A minibinder for an Undibacterium N-acetyltransferase

A leucine stands out from a helix of this target, an N-acetyltransferase from Undibacterium, and offers a hydrophobic foothold among polar and charged neighbors. All the structures and binding effects described here are computer predictions, not laboratory measurements.

The target sequence: MQTVLSQALHTPRLIVRAIQENDLPDLFKVFSDDTVTRFLPYITWEDTLAAHSWYARAREMAAQASAVQCVIVDKESSQVIGSCLLFRFDTESERCELGYALAQSHWGGGYMAEALRALLTHAFGEMGINRVEAEVDPRNPASAQLLRKLGFTQEGLLRQRWKMKGEIKDTWMFSLLRDEWQAANRPG

The starting minibinder, 63 residues long: MDDEDREPTAEELRKLRAFIEKHLETIRSSSDAELAAFLAEEARGIVGGLRWLPEAVRLYVKR

Co-folded model of the target and the binder:
């Protein structure tokens, strides 16, 4: 199982590539928005200490092969408009988890689905992943709708799964399997 | 572990920022090893168990 993104992924409108430190100014615009961070495991960024803390953690996880942290670049503007990652790799089970966030200004335009199709194609292909998991707060139906659009199956409700930002929360567990992805997304 | 791989809380970040401002000259003049030791001893009650903390602090003060 390969856990490194060595080349950028290209879509019609987007580039999905590994994060770099100089992406942080654009990412600050994304993660300083309370609406974007509401259901994320980290607080809204109030200053650059938050940004550098987040980035240092992402680098540590990459160094330990426990996450692939990417940014989503809009080709038209050259701006970073969001992020996505694969993490919690289990090599023997060929499993990982998916996370993502998008600037509020770009919601509703199909951008996240476009980025995640590229990332999932890479995960099920070159990375050799069999099962991708994603957890969604039940109060975030837009995220669940996106996952269903991508072909994920909702497997259940995990009661009081996390304590995040001082709150105990339930999560919906979603999953997608390699054979499901390949059957729905014939190679070009 | 969750503590080692978790994000800091808002309270932890506020306290850490104040700590950095109070000790800025010490932090800037320290080697990486000295900074890690300094944070482990002096910032433990503010933010503990984060392996990446010295790098985050170093990156922050370089700005």
């Amino acid at each position: 199982m390969q856990t490194v993104l060595s080349q950028a992924l290209h879509t019609p409108r987007l580039i999905v590539r590994a994060i770099q430190e100089n992406d942080l100014p654009d990412l600050f615009k994304v993660f300083s928005d309370d609406t974007v961070t509401r259901f994320l495991p980290y607080i809204t960024w109030e200053d650059t200490l938050a940004a550098h803390s987040w980035y240092a953690r992402a680098r540590e996880m990459a160094a330990q092969a426990s996450a692939v942290q990417c940014v989503i670049v809009d080709k038209e503007s050259s701006q970073v408009i969001g992020s996505c990652l694969l993490f919690r790799f289990d090599t023997e089970s060929e499993r990982c988890e998916l996370g993502y966030a998008l600037a509020q200004s770009h919601w509703g335009g199909g951008y996240m689905a476009e980025a995640l199709r590229a990332l999932l194609t890479h995960a099920f292909g070159e990375m050799g992943i069999n099962r991708v998991e994603a957890e969604v707060d039940p109060r975030n139906p837009a995220s669940a709708q996106l996952l269903r659009k991508l072909g994920f199956t909702q497997e259940g409700l995990l009661r009081q799964r996390w304590k995040m930002k001082g709150e105990i929360k339930d999560t919906w567990m979603f999953s997608l399997l390699r054979d499901e992805w390949q059957a729905a997304n014939r190679p070009g | 572990m969750d503590d080692e791989d978790r994000e800091p809380t808002a309270e932890e970040l506020r306290k850490l920022r104040a700590f950095i401002e109070k000790h800025l000259e010490t932090i800037r003049s320290s080697s990486d090893a000295e900074l890690a030791a300094f944070l482990a001893e002096e910032a433990r009650g503010i933010v503990g168990g984060l392996r990446w903390l010295p790098e985050a602090v170093r990156l922050y003060v370089k700005r």

That leucine is the target's Leu49, where the binder's first and third helices meet. Every substitution below is in the binder, and each design is compared with the parent sequence, meaning the best one so far.

1. Q: What do Arg6Ile and Arg51Trp do together? A: Both sit in loops, where Arg6 grazes the target's Arg57, and Arg51 forms a salt bridge with target Glu60 and a hydrogen bond with Gln64. Computed binding goes down, so the parent stays. The design has no reliable docked position. Losing two positive charges may matter, but their effects cannot be separated.

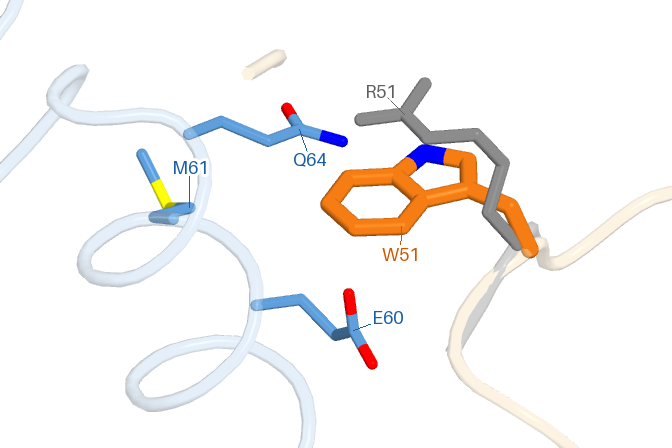
Arg51Trp near target Glu60, Met61 and Gln64, with the old side chain gray, the new one orange and target residues blue. Dashes in these pictures mark polar contacts in a single prediction; the text goes by what most predictions agree on, which may be fewer bonds.

2. Q: How does Ala56Arg fare? A: The binder's Ala56, in helix 3, rests against target Ser53. The substitution is computed to be strongly unfavorable and is dropped. The binder can no longer be placed with confidence, probably because a space suited to a methyl group cannot hold a long, charged side chain.

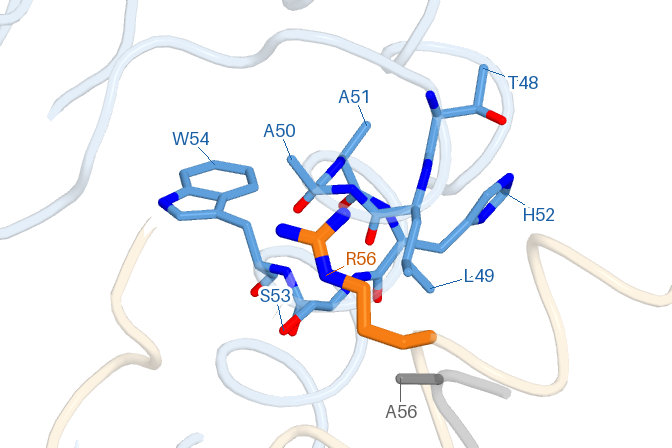
Ala56Arg laid onto the parent's pose, beside target residues Thr48 through Trp54.

3. Q: What follows from Leu13Ala? A: Leu13, in helix 1, lies against the target's Ile43, Leu49 and Ala50. Computed binding goes down sharply, and the parent stands. No dependable complex emerges. Alanine is likely too short to cover this hydrophobic patch.

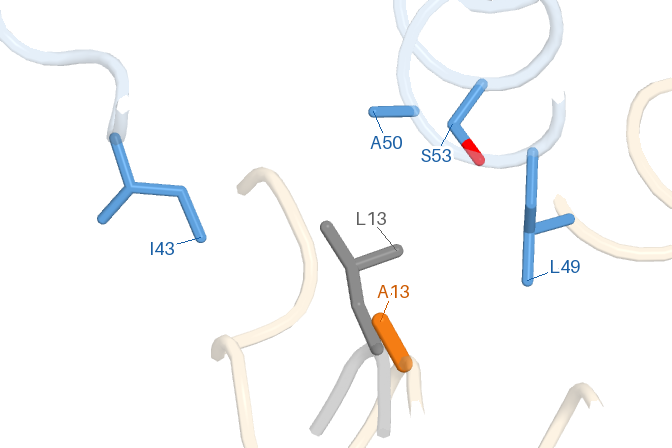
Leu13Ala with target Ile43, Leu49, Ala50 and Ser53.

4. Q: What about Ala10Gly? A: Ala10, also in helix 1, touches target Ile43. Computed binding is essentially unchanged, and alanine is kept. Glycine only brushes Ile43, which suggests that the methyl group contributes little.

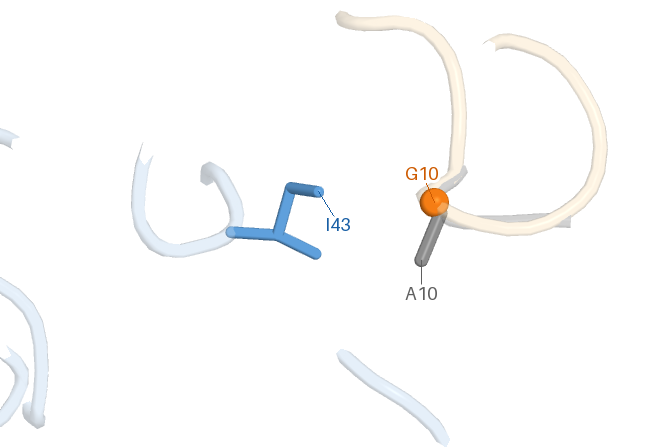
Ala10Gly beside target Ile43.

5. Q: What happens with Glu55Asp and Tyr60Leu in helix 3? A: Glu55 contacts target Ala56 and makes a salt bridge with Arg59, while Tyr60 covers target Thr48, Leu49 and His52. The pair is computed to be unfavorable and is set aside. The docking becomes uncertain. Both replacements have less reach, and either could weaken this helix's hold.

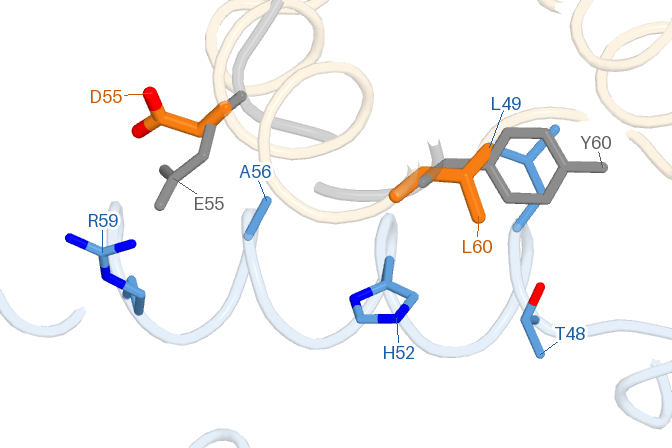
Tyr60Leu and Glu55Asp with target Thr48, Leu49, His52, Ala56 and Arg59.

6. Q: How do Arg17Ala and Arg51His compare with the parent? A: Arg17, in helix 1, pairs with target Asp47, and Arg51 with target Glu60 and Gln64. Down goes computed binding, and neither substitution is kept. No trustworthy pose is found. Removing partners for two acidic residues is a plausible cause, though the cost may be unevenly shared.

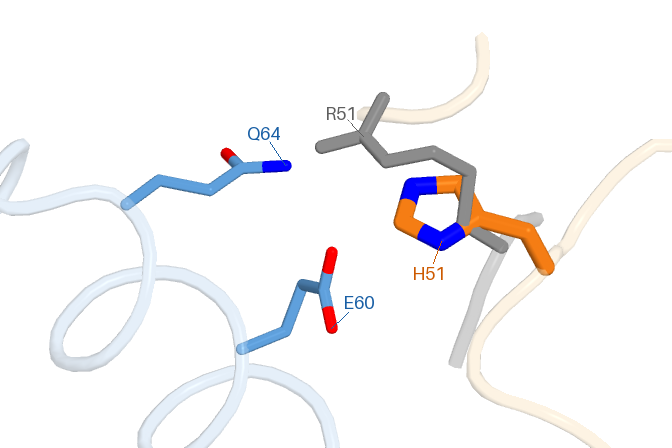
Arg51His near target Glu60 and Gln64.

7. Q: What is the effect of Ala56Lys with Tyr60Gln? A: The binder's Ala56 meets target Ser53, and Tyr60 spans target Thr48, Leu49 and His52. This combination is computed to be highly unfavorable, leaving the parent in place. Its position on the target is unresolved. Lysine may crowd the interface as arginine seems to, while glutamine gives up the aromatic surface.

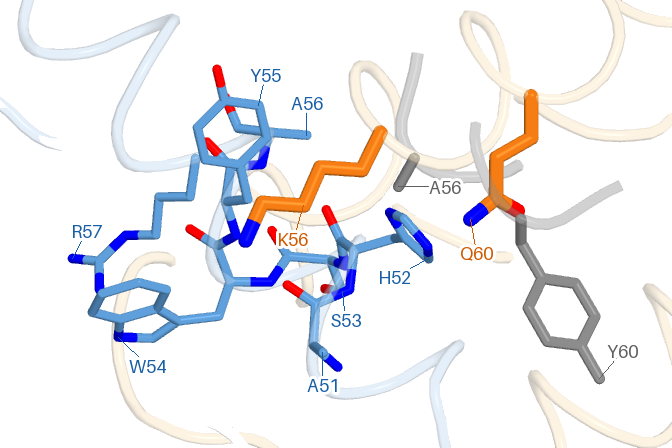
Tyr60Gln and Ala56Lys laid onto the parent's pose, along target residues Ala51 through Arg57.

8. Q: What does Arg63Asn do? A: Arg63, the binder's last residue, leans on target His52. Computed binding holds about level, so arginine remains. Asparagine hydrogen-bonds to the same histidine, apparently an even trade.

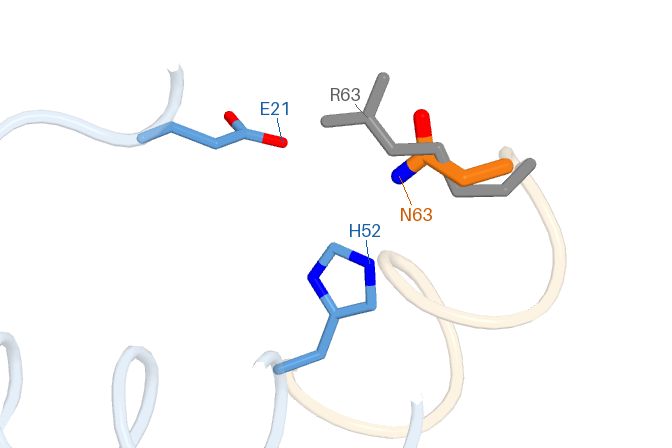
Arg63Asn with target Glu21 and His52.

9. Q: How does Leu13Phe fare? A: Leu13 covers the target's Ile43, Leu49 and Ala50. Computed binding goes up, and this design becomes the parent sequence. Phenylalanine keeps those contacts and also reaches target Ser53, so its ring probably fills the patch more fully. The binder's Glu7 trades its salt bridge with target Arg57 for contacts with Ser53 and Trp54, and Arg51 loses its hydrogen bond to target Gln64.

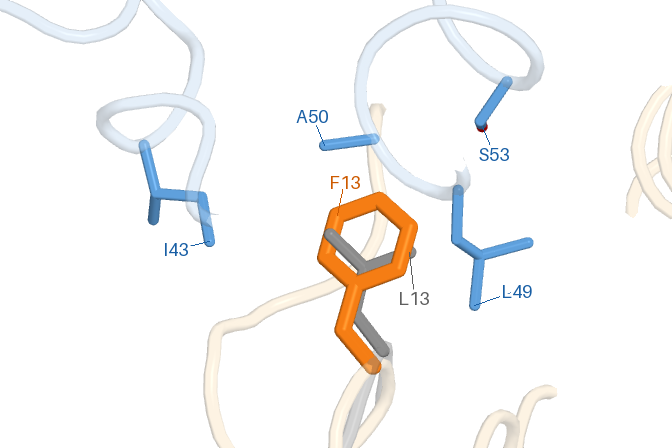
Leu13Phe with target Ile43, Leu49, Ala50 and Ser53.

10. Q: What comes of Phe13Val with Leu59Glu? A: Phe13 sits on the patch around target Leu49, and Leu59, in helix 3, lies against target His52 and Tyr55. The pair is computed to be very unfavorable and is discarded. No convincing complex forms. Valine probably underfills the patch, and glutamate brings charge to a nonpolar contact.

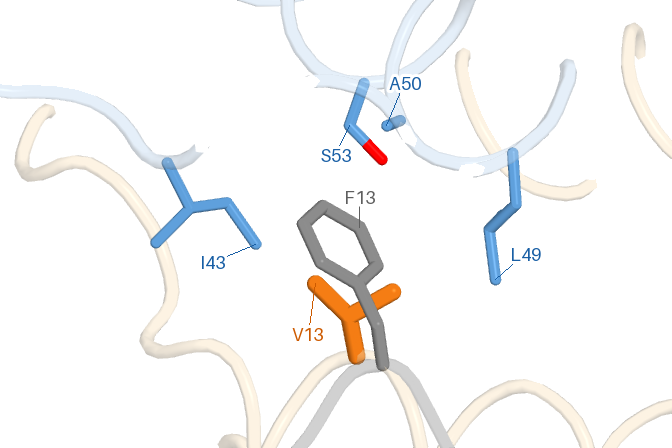
Phe13Val with target Ile43, Leu49, Ala50 and Ser53.

11. Q: And Phe13Leu with Ala56Leu? A: Both old residues touch target Ser53, with Phe13 also covering Ile43, Leu49 and Ala50. Computed binding goes far down, and the parent stays. Leu13 reaches only target Leu49 and Ala50, while Leu56 contacts Leu49, His52 and Ser53. The binder's Ile20 and Glu55 lose contacts, hinting that bulk at position 56 pushes the helices out of place, on top of the cost of undoing Leu13Phe.

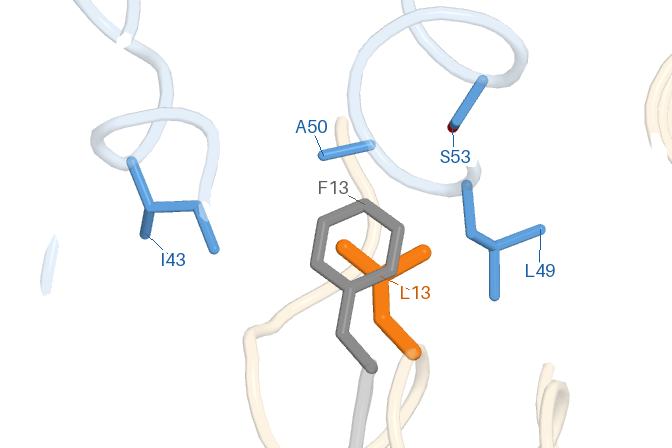
Phe13Leu with target Ile43, Leu49, Ala50 and Ser53.

12. Q: What does Arg51Val do? A: Arg51 holds a salt bridge with target Glu60. The substitution is computed to be roughly neutral and is not adopted. Valine simply rests against Glu60. The salt bridge thus looks dispensable in this parent, so its loss alone is a poor explanation for designs 1 and 6.

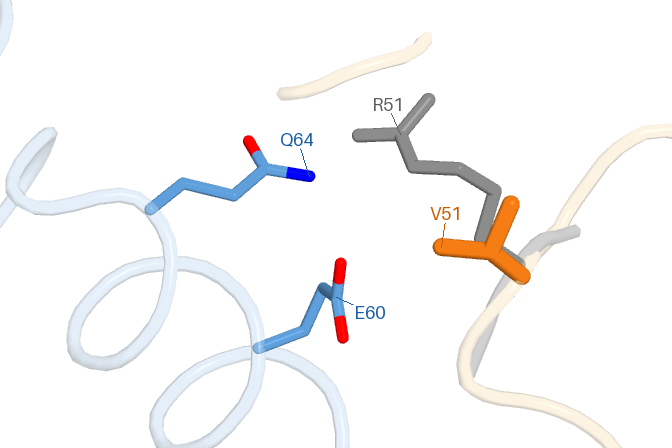
Arg51Val near target Glu60 and Gln64.

13. Q: How do Phe13Leu and Leu39Tyr fare? A: Phe13 contacts target Ile43, Leu49, Ala50 and Ser53, whereas Leu39, in helix 2, has no lasting contact with the target. Computed binding goes down, so both are dropped. Leu13 touches just Ile43 and Ala50, Tyr39 stays off the interface, and Glu7 returns to its salt bridge with target Arg57. Losing the ring fits design 9, though Tyr39 could also affect the fold.

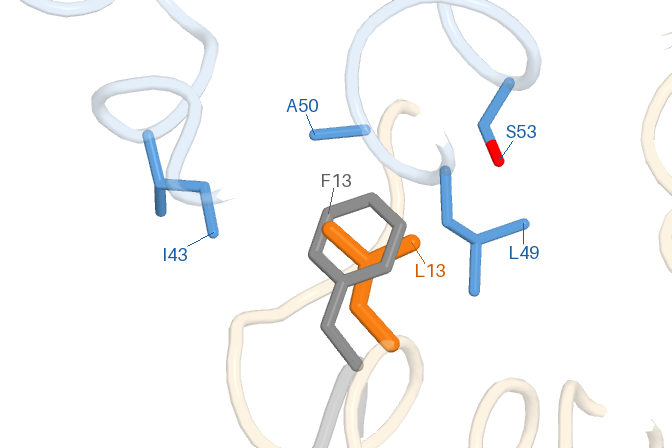
Phe13Leu among target Ile43, Leu49, Ala50 and Ser53.

14. Q: What happens with Pro8Leu and Trp52Tyr? A: Pro8, in a loop, skims target Ile43 and Ser53. Trp52, in helix 3, hydrogen-bonds to target Ser53 and lies across Ser53, Ala56, Arg57 and Glu60. The pair is computed to be favorable and is carried forward. Tyr52 covers the same stretch without the hydrogen bonds, and Leu8 only grazes Ser53. Glu7 again swaps target Ser53 and Trp54 for the Arg57 salt bridge, and Arg51 adds packing against target Glu60. The contacts do not clearly explain the gain or assign it to either substitution.

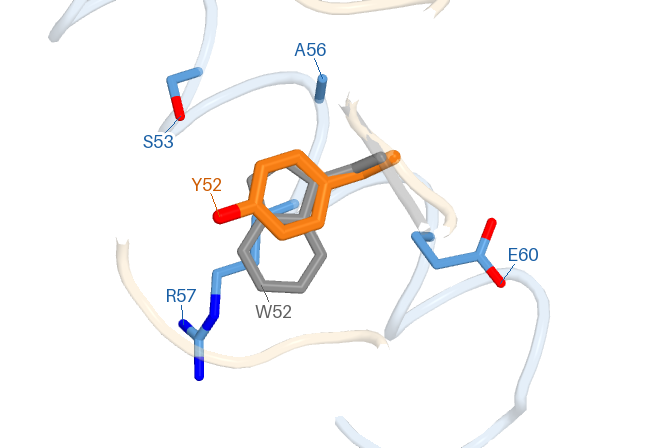
Trp52Tyr with target Ser53, Ala56, Arg57 and Glu60.

15. Q: What is the result of Asp5Asn with Glu55Met? A: The loop residue Asp5 makes a backbone hydrogen bond with target Arg57, and Glu55 contacts target Ala56 and Arg59, forming a salt bridge with the latter. Computed binding goes up, giving a new parent sequence. Asn5 keeps the backbone bond, touches target Met61 and hydrogen-bonds to Gln64. Met55 retains the packing without the salt bridge, and Arg17 loses a salt bridge to target Glu46. Less negative charge near target Glu60 may help, as may methionine's nonpolar reach, but neither is tested alone.

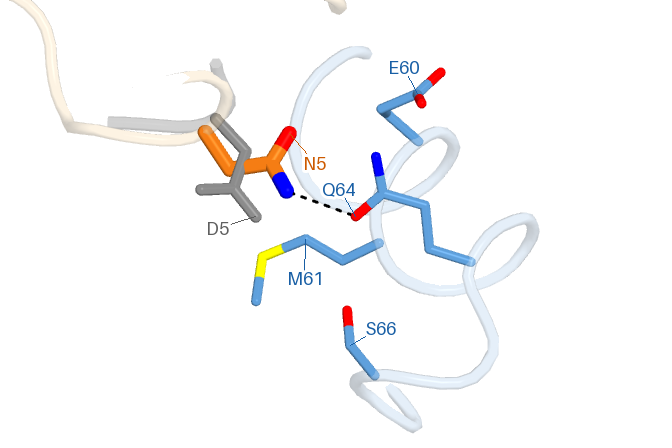
Asp5Asn with target Glu60, Met61, Gln64 and Ser66.

16. Q: How about Phe13Trp with Leu59Asn? A: Phe13 occupies the patch around target Leu49, and Leu59 meets target His52 and Tyr55. These substitutions are computed to be strongly unfavorable, and the parent is retained. Trp13 touches the same residues as phenylalanine, but Asn59 loses Tyr55. The binder's Tyr52 also parts from target Glu60, and its Lys62 from target Glu21. Helix 3 may be loosened by polar asparagine, bulky tryptophan or both.

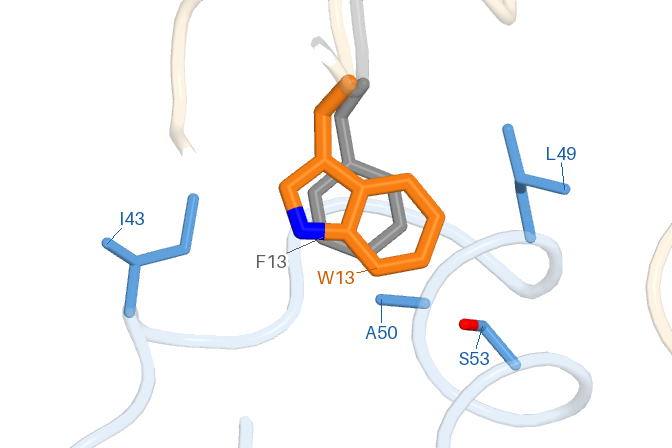
Phe13Trp with target Ile43, Leu49, Ala50 and Ser53.

17. Q: What do Asn5His and Leu59Ile do? A: Asn5 engages target Arg57, Met61 and Gln64, while Leu59 contacts target His52 and Tyr55. Computed binding goes down steeply, so the parent stays. His5 loses the Gln64 hydrogen bond and gains contact with Glu60, and Ile59 keeps both of leucine's partners. Such modest contact changes do not account for so large a drop.

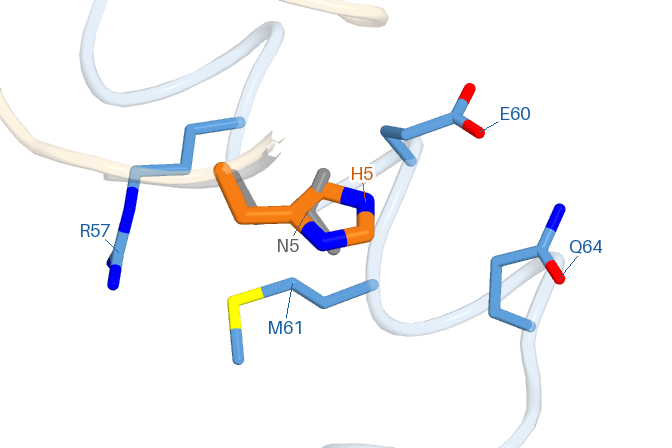
Asn5His with target Arg57, Glu60, Met61 and Gln64.

Design 15 is the best overall, carrying Asp5Asn, Pro8Leu, Leu13Phe, Trp52Tyr and Glu55Met. Its predicted binding is far better than that of the starting design, and its interface is modelled with confidence.

The final sequence: MDDENRELTAEEFRKLRAFIEKHLETIRSSSDAELAAFLAEEARGIVGGLRYLPMAVRLYVKR

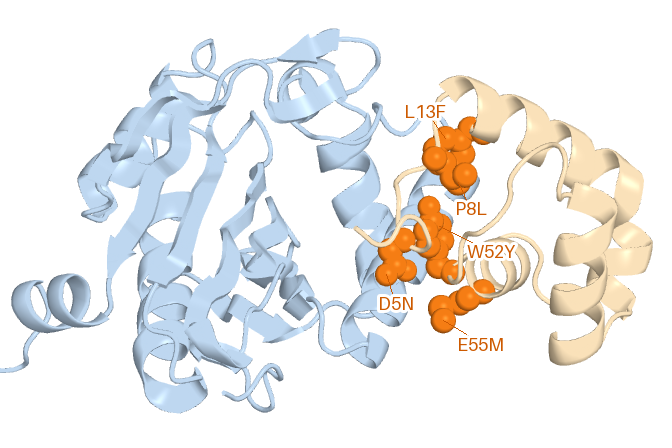
The final complex, with the target pale blue, the binder pale orange and side chains that differ from the start as orange spheres.

The predictions favor close hydrophobic cover around the target's Leu49. Phenylalanine is the preferred residue at binder position 13, with Leu16, Ile20 and Tyr60 completing that cover. Along the target helix, they favor a small alanine at binder position 56 facing Ser53, and leucine at 59 against His52 and Tyr55. Tyrosine at 52, methionine at 55 and asparagine at 5 suit the stretch from target Ala56 to Gln64, though each arrives as part of a pair.

Around the edge, the binder's Glu7, Arg17, Arg51 and Lys62 pair with the target's Arg57, Asp47, Glu60 and Glu21, respectively. Binder positions 10, 51 and 63 each tolerate the one substitution tried there alone. The clearest things to avoid are shrinking position 13 and enlarging position 56. Every design that replaces Leu59 or Tyr60 also lowers computed binding, although always alongside another substitution.